Designing a nanobody against a GAF and ANTAR domain-containing protein

Our target is a GAF and ANTAR domain-containing protein from Nocardiaceae, possibly just one domain of it: MSERRLVHVFEELADALAPGFDTIDLLRTLTHRTVELIAIDAAGILLTDEHGHLTSVASTTEPVHTLEQLEVADARGPCYDCFTAGRPLVNLSRDAASARWPRFQHLSTEVGFGAVHAVPLRLRDQVIGSLNMFCVATGSLSAEDIDTSRALARITAIGLLHKRAASSAQKEAAQLRQALTSRIIIEQAKGMLAESAGCTPAVAFDALRRYARTHGRPLHDVAAEVVHGTLTPPTSG

The starting nanobody is: QVQLQESGGGLVQAGGSLRLSCAVSGISSSDYMIYWYRQAPGKQRELVAIIRIRGSTAYADSAKGRFTISRDNTKNTVYLQMDNLKPEDTAVYYCNAQRSYDSYWGQGTQVTVSS

Computed backbone of the complex, before any changes:
């Protein structure tokens, strides 16, 4: 593995993290570049959804997807446990893996893999998934390859967590704008009705509320019609 | 247009040998990871052997020591030499070429090993 190839892959991932990035494209890039950069044969990703449930969201091969589905269904396995522990699960012997996850190990052998390694998609104390690495041959990943995989997983986790935070802030801002808009139009209607009817703002507000209640309509809709001149609720009885 | 065509399957007695070929057109096989898979009726598709872009190889336990994957770049063809065949090797064998988002499959070739 050359330093130039490593730098190019990190530049590609950084570009893929540009604002408005496509999550699916980012995950596909991560899995395929991991296979190209380090001594593994296939890769996949487990990622939490908005409810915190893990799903299989990327795989370079069908056997990886099959194994990831088994781990999710069983709520156990090397990739699942990597997520729950928040720590790498790498270089376990075949015997150790068989003892811990007999169903996973049986299926893994059946579909042709001899080794599995997982590193968490995490930033500090936030773990959102795992980057899962599969080898046909038995054996160990080098310390360099483990370090590279952890770095790739970290930059991807930064981007995903940043995107989740931005989406949440946008949802909150939209909700606040809607609440302020409703309050603004009600205040406008109250002022316009008070002026035209020659009454206090309190009397005007009561008239708006009474009309809305009597006609089973939202107060902000009634207010909007008053502001637009299509409705003039009575201010006295 | 990209095409992978497997050939070389057939009926062979246990202990015998076959050489499968995956003829590749429309892409250079040396730019792709090449996988050989097999699938017996009612079984999961099994990854058997890999030749990587840089030429290194790997084999599943079921194939190790008996199967050899190789690439001939001048013919743009990938081979799977299968020796000491057993009845449990009976399956349809598929080649797959994969790079980034590109994944191309052959139609498969039947291998039947009689006891």
């Amino acid at each position: 593995m050359s330093e130039r190839r490593l730098v190019h892959v990190f530049e590609e991932l950084a570009d893929a993290l540009a604002p408005g990035f496509d999550t699916i494209d980012l995950l596909r890039t991560l899995t395929h570049r991991t296979v190209e950069l380090i001594a593994i044969d296939a890769a996949g990703i487990l990622l939490t959804d908005e409810h915190g449930h893990l799903t299989s969201v990327a795989s370079t091969t069908e056997p990886v997807h099959t194994l990831e589905q088994l781990e999710v269904a069983d709520a156990r396995g090397p990739c699942y446990d990597c997520f729950t522990a928040g720590r790498p699960l790498v270089n376990l012997s075949r015997d150790a893996a068989s003892a811990r996850w007999p169903r996973f190990q049986h299926l893994s052998t059946e579909v042709g893999f001899g080794a599995v390694h997982a590193v968490p998609l995490r930033l500090r104390d936030q773990v959102i998934g795992s980057l899962n690495m599969f080898c046909v041959a038995t054996g160990s990943l080098s310390a360099e390859d483990i370090d590279t995989s952890r770095a790739l997983a970290r930059i991807t986790a930064i981007g995903l967590l940043h995107k989740r935070a931005a989406s949440s802030a946008q949802k909150e801002a939209a909700q606040l704008r809607q609440a302020l808009t409703s309050r603004i139009i009600i205040e406008q209607a109250k002022g316009m009705l008070a002026e035209s009817a020659g009454c206090t703002p309190a009397v005007a507000f009561d008239a708006l509320r009474r009309y809305a209640r009597t006609h089973g309509r939202p107060l902000h809709d009634v207010a909007a019609e008053v502001v637009h001149g299509t409705l003039t609720p009575p201010t006295s009885g | 247009q990209v095409q992978l065509q497997e050939s070389g399957g057939g009926l062979v007695q246990a202990g015998g040998s076959l050489r499968l070929s995956c003829a590749v057109s429309g892409i250079s096989s040396s730019d792709y990871m090449i996988y050989w898979y097999r699938q017996a009726p009612g079984k999961q598709r099994e990854l058997v052997a890999i030749i990587r872009i840089r030429g290194s190889t790997a084999y599943a336990d079921s194939a190790k020591g008996r199967f050899t994957i190789s690439r001939d770049n001048t013919k743009n063809t990938v081979y799977l030499q299968m020796d000491n065949l057993k009845p449990e090797d009976t399956a349809v064998y598929y080649c797959n070429a994969q790079r980034s988002y590109d994944s191309y499959w052959g139609q498969g070739t039947q291998v039947t090993v009689s006891s």

The site centres on the target's Asp41, in a strand, with Arg5, Arg28, His32 and Arg33 on helices and Val136 in a loop. We number each chain sequentially, without an antibody scheme. Every structure and effect here comes from a computer model, so treat them as plausible forecasts that no experiment has checked.

Step 1. We begin with Arg54Tyr + Gln98Leu. In the binder's CDR2, Arg54 sits against the like-charged target Arg5; in CDR3, Gln98 hydrogen-bonds to the backbone of target Thr60. The variant ranks far worse, with no reliable pose. Leucine's side chain cannot make that bond, but either mutation could be responsible.

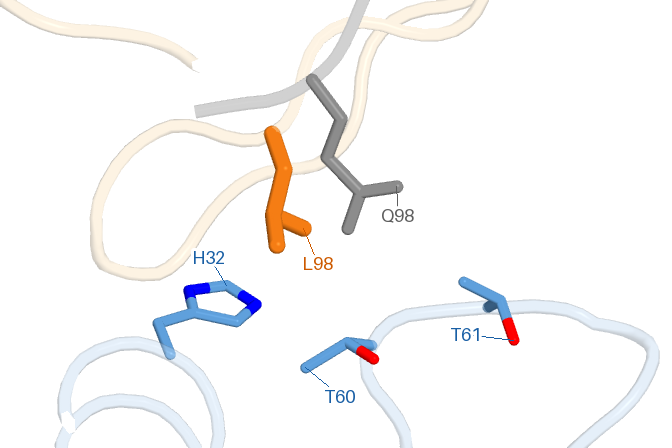
Gln98Leu near target His32, Thr60 and Thr61, with the old side chain gray, the new one orange and target residues blue. The close-ups each come from a single predicted structure, whose polar contacts are dashed; the text goes by what most predictions agree on, which may be fewer bonds.

Step 2. Met33Val + Tyr35Arg alters CDR1. Met33 only grazes target Val35 and Asp41, while Tyr35 hydrogen-bonds to the Asp41 backbone and rests on target Thr61. Predicted binding is greatly reduced, and the model cannot place the binder with confidence. Simply adding positive charge near Asp41 seems insufficient.

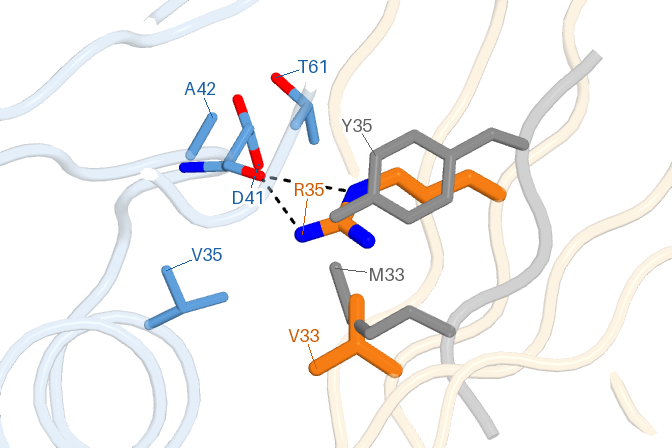
Met33Val + Tyr35Arg with target Val35, Asp41, Ala42 and Thr61.

Step 3. Met33Arg changes that same lightly engaged methionine on its own. The design ranks better, and we keep it. The arginine lies against target Val35, hydrogen-bonds to the backbone of target Ile40 and forms a salt bridge with Asp41. Its long stem and charged tip probably suit this mix of greasy surface and exposed oxygens.

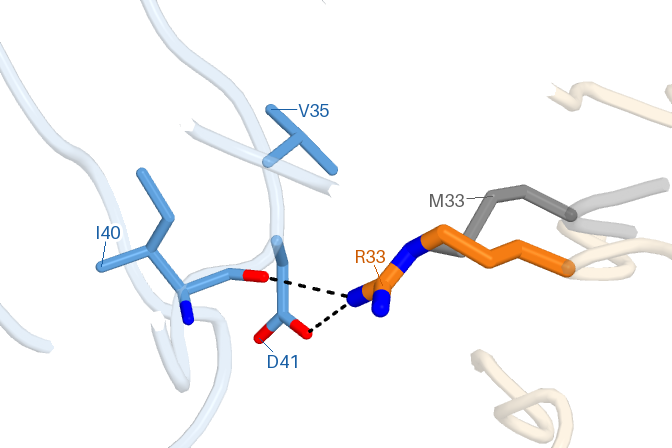
Met33Arg with target Val35, Ile40 and Asp41.

Step 4. Asp31Thr replaces a CDR1 residue with no lasting target contact. Predicted binding is essentially unchanged, so Asp31 stays. Threonine finds no steady partner either, which likely explains the indifference.

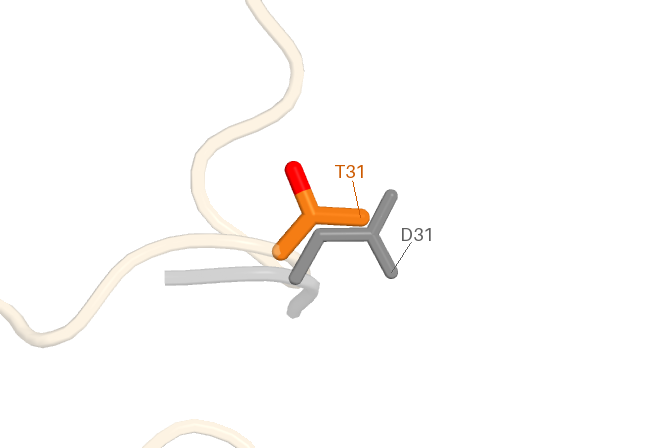
Asp31Thr, with no target residue close enough to draw.

Step 5. Next comes Arg33Phe + Ile50Arg. Binder Arg33 holds target Val35, Ile40 and Asp41, and Ile50 in CDR2 leans on Asp41 and Val136. The result is a predicted loss. Phenylalanine touches target Val35 and Glu36, Arg50 takes up a salt bridge to Asp41, and binder Arg52 gains backbone partners on the target. Apparently these do not replace what the original pair offers.

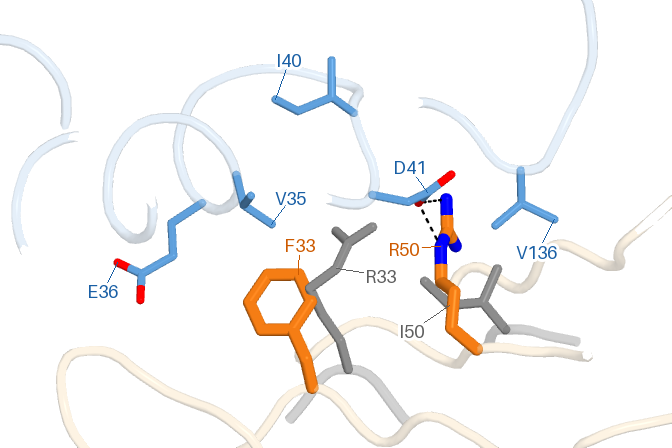
Arg33Phe + Ile50Arg with target Val35, Glu36, Ile40, Asp41 and Val136.

Step 6. Arg33Asn changes only the binder arginine that spans target Val35, Ile40 and Asp41. It ranks far below the best design so far, and no dependable pose emerges. Asparagine is polar, but presumably too short to do the same job, and it carries no charge.

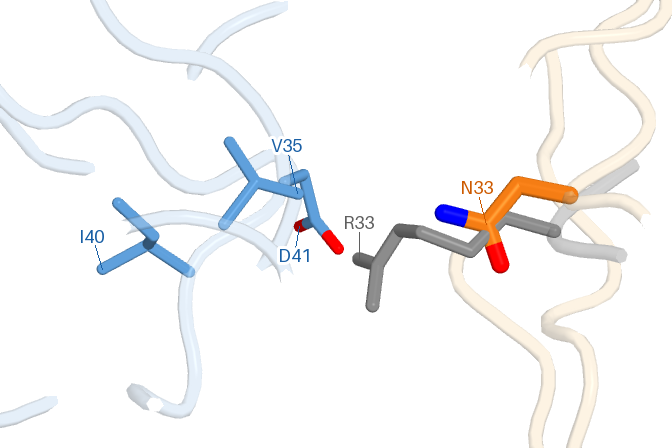
Arg33Asn with target Val35, Ile40 and Asp41.

Step 7. Now consider Tyr59Leu + Ser100Gly. Tyr59 in CDR2 brushes target Val136. Ser100 in CDR3 hydrogen-bonds to target Arg33 and, through its own backbone, to His32 and Glu36. Predicted binding is improved, and both mutations carry forward. Leucine still only brushes Val136, while glycine keeps the backbone bonds and loses the one to target Arg33. The contacts do not explain the gain.

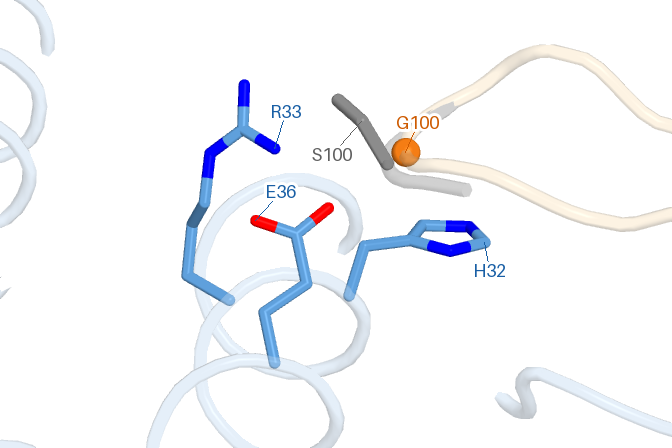
Ser100Gly with target His32, Arg33 and Glu36.

Step 8. Arg33Ile + Arg54Tyr replaces the binder arginines beside target Asp41 and Arg5, respectively. This pair ranks worse. Tyrosine settles against Arg5 without the charge repulsion, but isoleucine hardly reaches target Val35 and drops the bonds to Ile40 and Asp41. That sacrifice probably outweighs any relief.

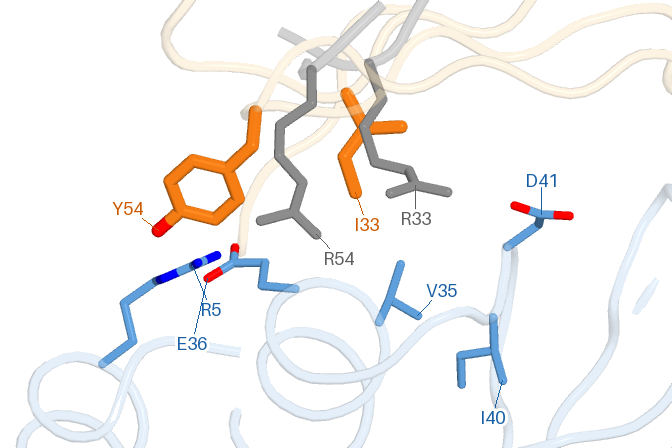
Arg33Ile + Arg54Tyr with target Arg5, Val35, Glu36, Ile40 and Asp41.

Step 9. Arg33Trp + Tyr101Asn involves the binder's link to target Ile40 and Asp41, and a CDR3 tyrosine that lies along target Arg28, Thr29 and His32, hydrogen-bonding to Thr29. We see a large predicted loss, with no trustworthy pose. Tryptophan cannot form a salt bridge and asparagine covers less of the helix, so both may contribute.

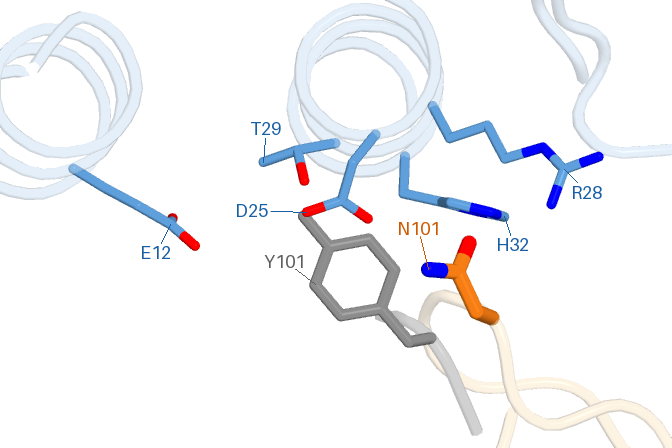
Tyr101Asn with target Glu12, Asp25, Arg28, Thr29 and His32.

Step 10. Arg52Asp reverses the charge of a CDR2 residue that forms a salt bridge with target Asp41. The design ranks far worse, and its placement is uncertain. A short acidic side chain would lose that link and probably repel Asp41.

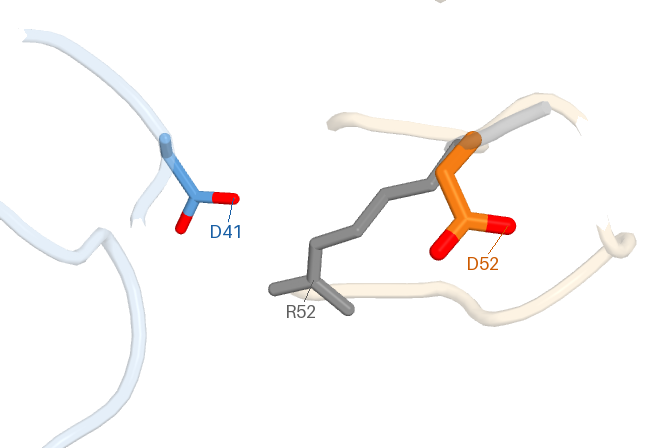
Arg52Asp, laid onto the earlier design's pose, with target Asp41.

Step 11. In Arg33Val + Gln98Leu, binder Arg33 starts out bonded to target Ile40 and Asp41, and Gln98 to the target's Thr60 backbone. Predicted binding is sharply reduced. Leucine moves against target His32, while valine has no steady contact. Giving up these polar links is the likely cost.

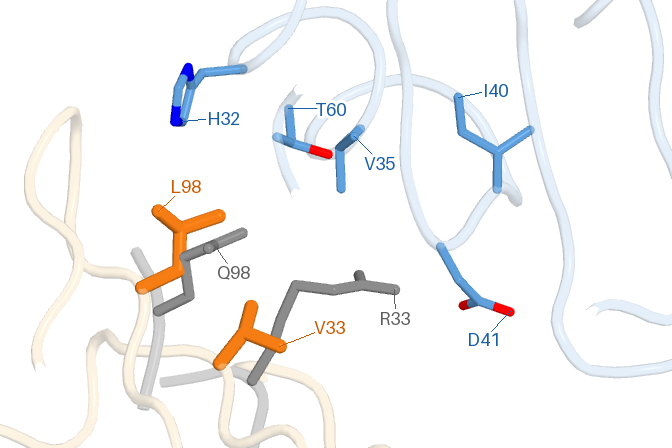
Arg33Val + Gln98Leu with target His32, Val35, Ile40, Asp41 and Thr60.

Step 12. Arg33Glu + Tyr101Gly again changes the binder's arginine at target Asp41 and its tyrosine along target Arg28, Thr29 and His32. The ranking falls a long way. Glutamate makes no lasting contact, glycine scarcely meets His32, and binder Tyr35 loses its bond to Asp41. Repulsion from Asp41 and lost helix coverage could both matter.

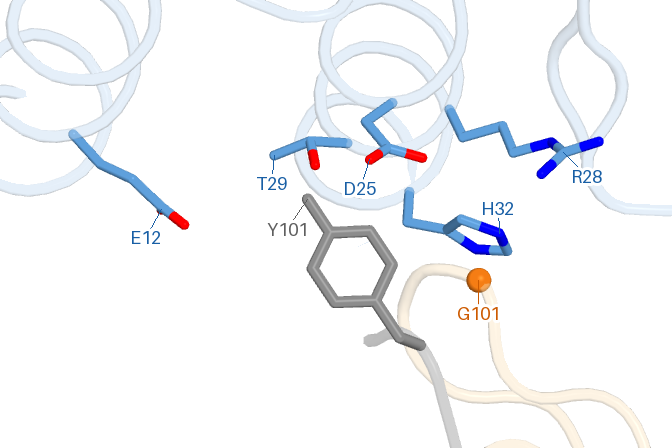
Tyr101Gly with target Glu12, Asp25, Arg28, Thr29 and His32.

Step 13. Ile50Leu + Arg52Gln changes the CDR2 residues facing target Asp41, where Ile50 presses against it and Arg52 pairs with its charge. The predicted loss is large, and no convincing pose remains. Glutamine may lack the reach to engage Asp41, though leucine's different shape could also be at fault.

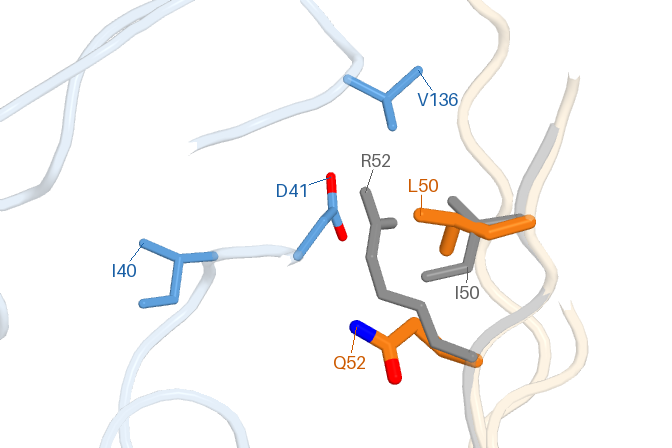
Ile50Leu + Arg52Gln, laid onto the earlier design's pose, with target Ile40, Asp41 and Val136.

Step 14. Arg52Tyr + Gly100Glu replaces the binder's Arg52, paired with target Asp41, and the glycine whose backbone bonds to target His32 and Glu36. This is a predicted gain, and it becomes the best design so far. The pose shifts. Tyr52 lies across target Ala39, Ile40 and Asp41, hydrogen-bonding to the last. Glu100 touches target His32 and forms salt bridges with target Arg28 and Arg33, despite the like-charged Glu36 nearby.

Binder Arg33 trades its Asp41 salt bridge for a bond to that residue's backbone, and binder Asp31 now pairs with target Arg5. Broader packing and better-matched charges plausibly help, but we cannot credit either mutation alone.

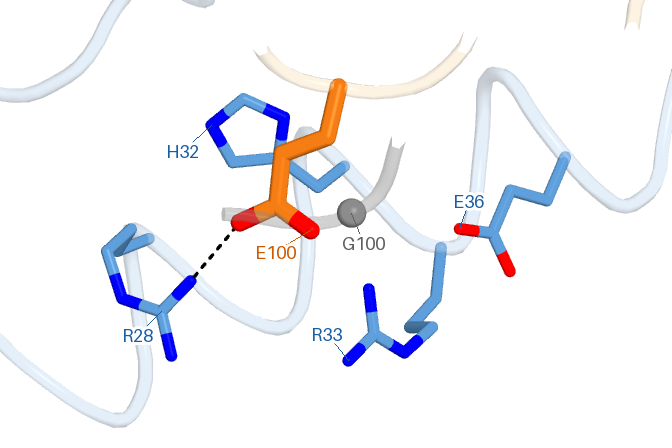
Gly100Glu with target Arg28, His32, Arg33 and Glu36.

Step 15. Tyr52Leu + Glu100Val swaps the tyrosine over target Ala39, Ile40 and Asp41 and the glutamate paired with target Arg28 and Arg33. It ranks far worse, and the model settles on no reliable pose. These greasy side chains can supply neither the hydrogen bond nor the salt bridges, which may be why.

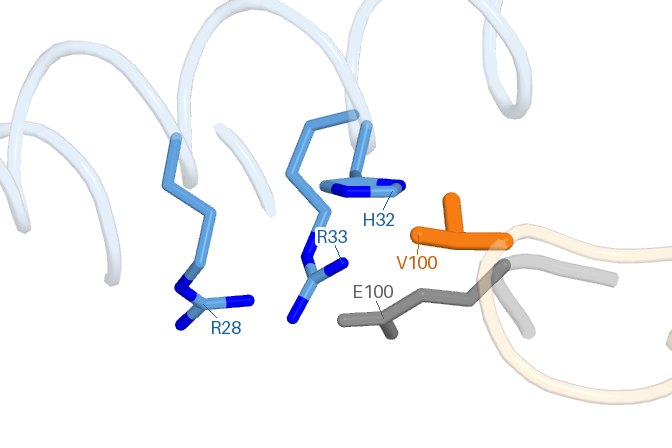
Glu100Val, laid onto the earlier design's pose, with target Arg28, His32 and Arg33.

Step 16. Tyr52Ile changes just the binder tyrosine that covers target Ala39 and Ile40 and bonds to Asp41. Predicted binding is greatly reduced, and the pose becomes doubtful. Position 52 seems to need both length and a hydrogen-bond donor, which arginine and tyrosine provide and isoleucine lacks.

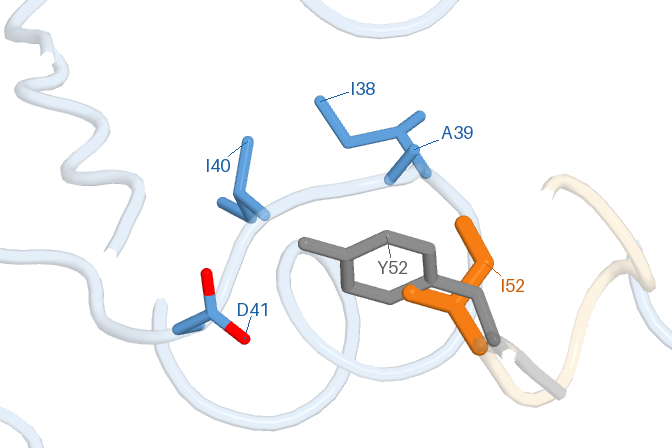
Tyr52Ile, laid onto the earlier design's pose, with target Ile38, Ala39, Ile40 and Asp41.

The overall best design comes from step 14 and carries Met33Arg + Arg52Tyr + Tyr59Leu + Ser100Glu. It ranks far better than the start, with a confidently predicted interface. Its sequence is: QVQLQESGGGLVQAGGSLRLSCAVSGISSSDYRIYWYRQAPGKQRELVAIIYIRGSTALADSAKGRFTISRDNTKNTVYLQMDNLKPEDTAVYYCNAQREYDSYWGQGTQVTVSS

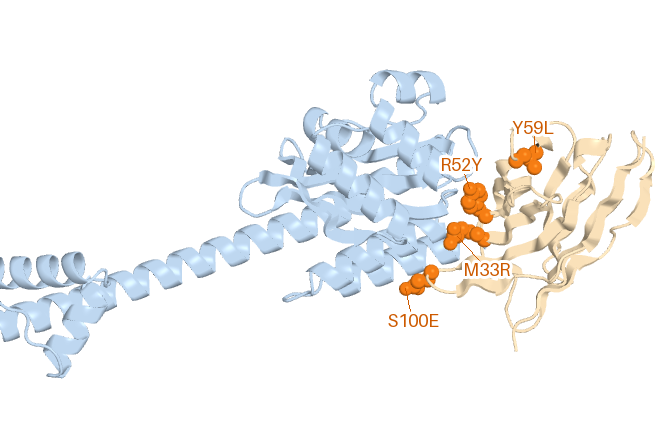
The final complex, target pale blue and binder pale orange, with side chains that differ from the start as orange spheres.

So what does this target want? The predictions favor long hydrogen-bond donors around its Asp41: arginine at binder position 33 and tyrosine at 52, alongside the original Tyr35. Single mutations support the first two choices most directly. On the target helix bearing Arg28, His32 and Arg33, they favor glutamate at binder position 100 and keeping Tyr101, though both were tested only in pairs.

In the final model, binder Asp31 also pairs with target Arg5, and binder Arg54 with target Glu3 and Glu144. Neither was retested in that pose. Above all, the predictions argue against short, acidic or purely hydrophobic replacements at binder positions 33 and 52.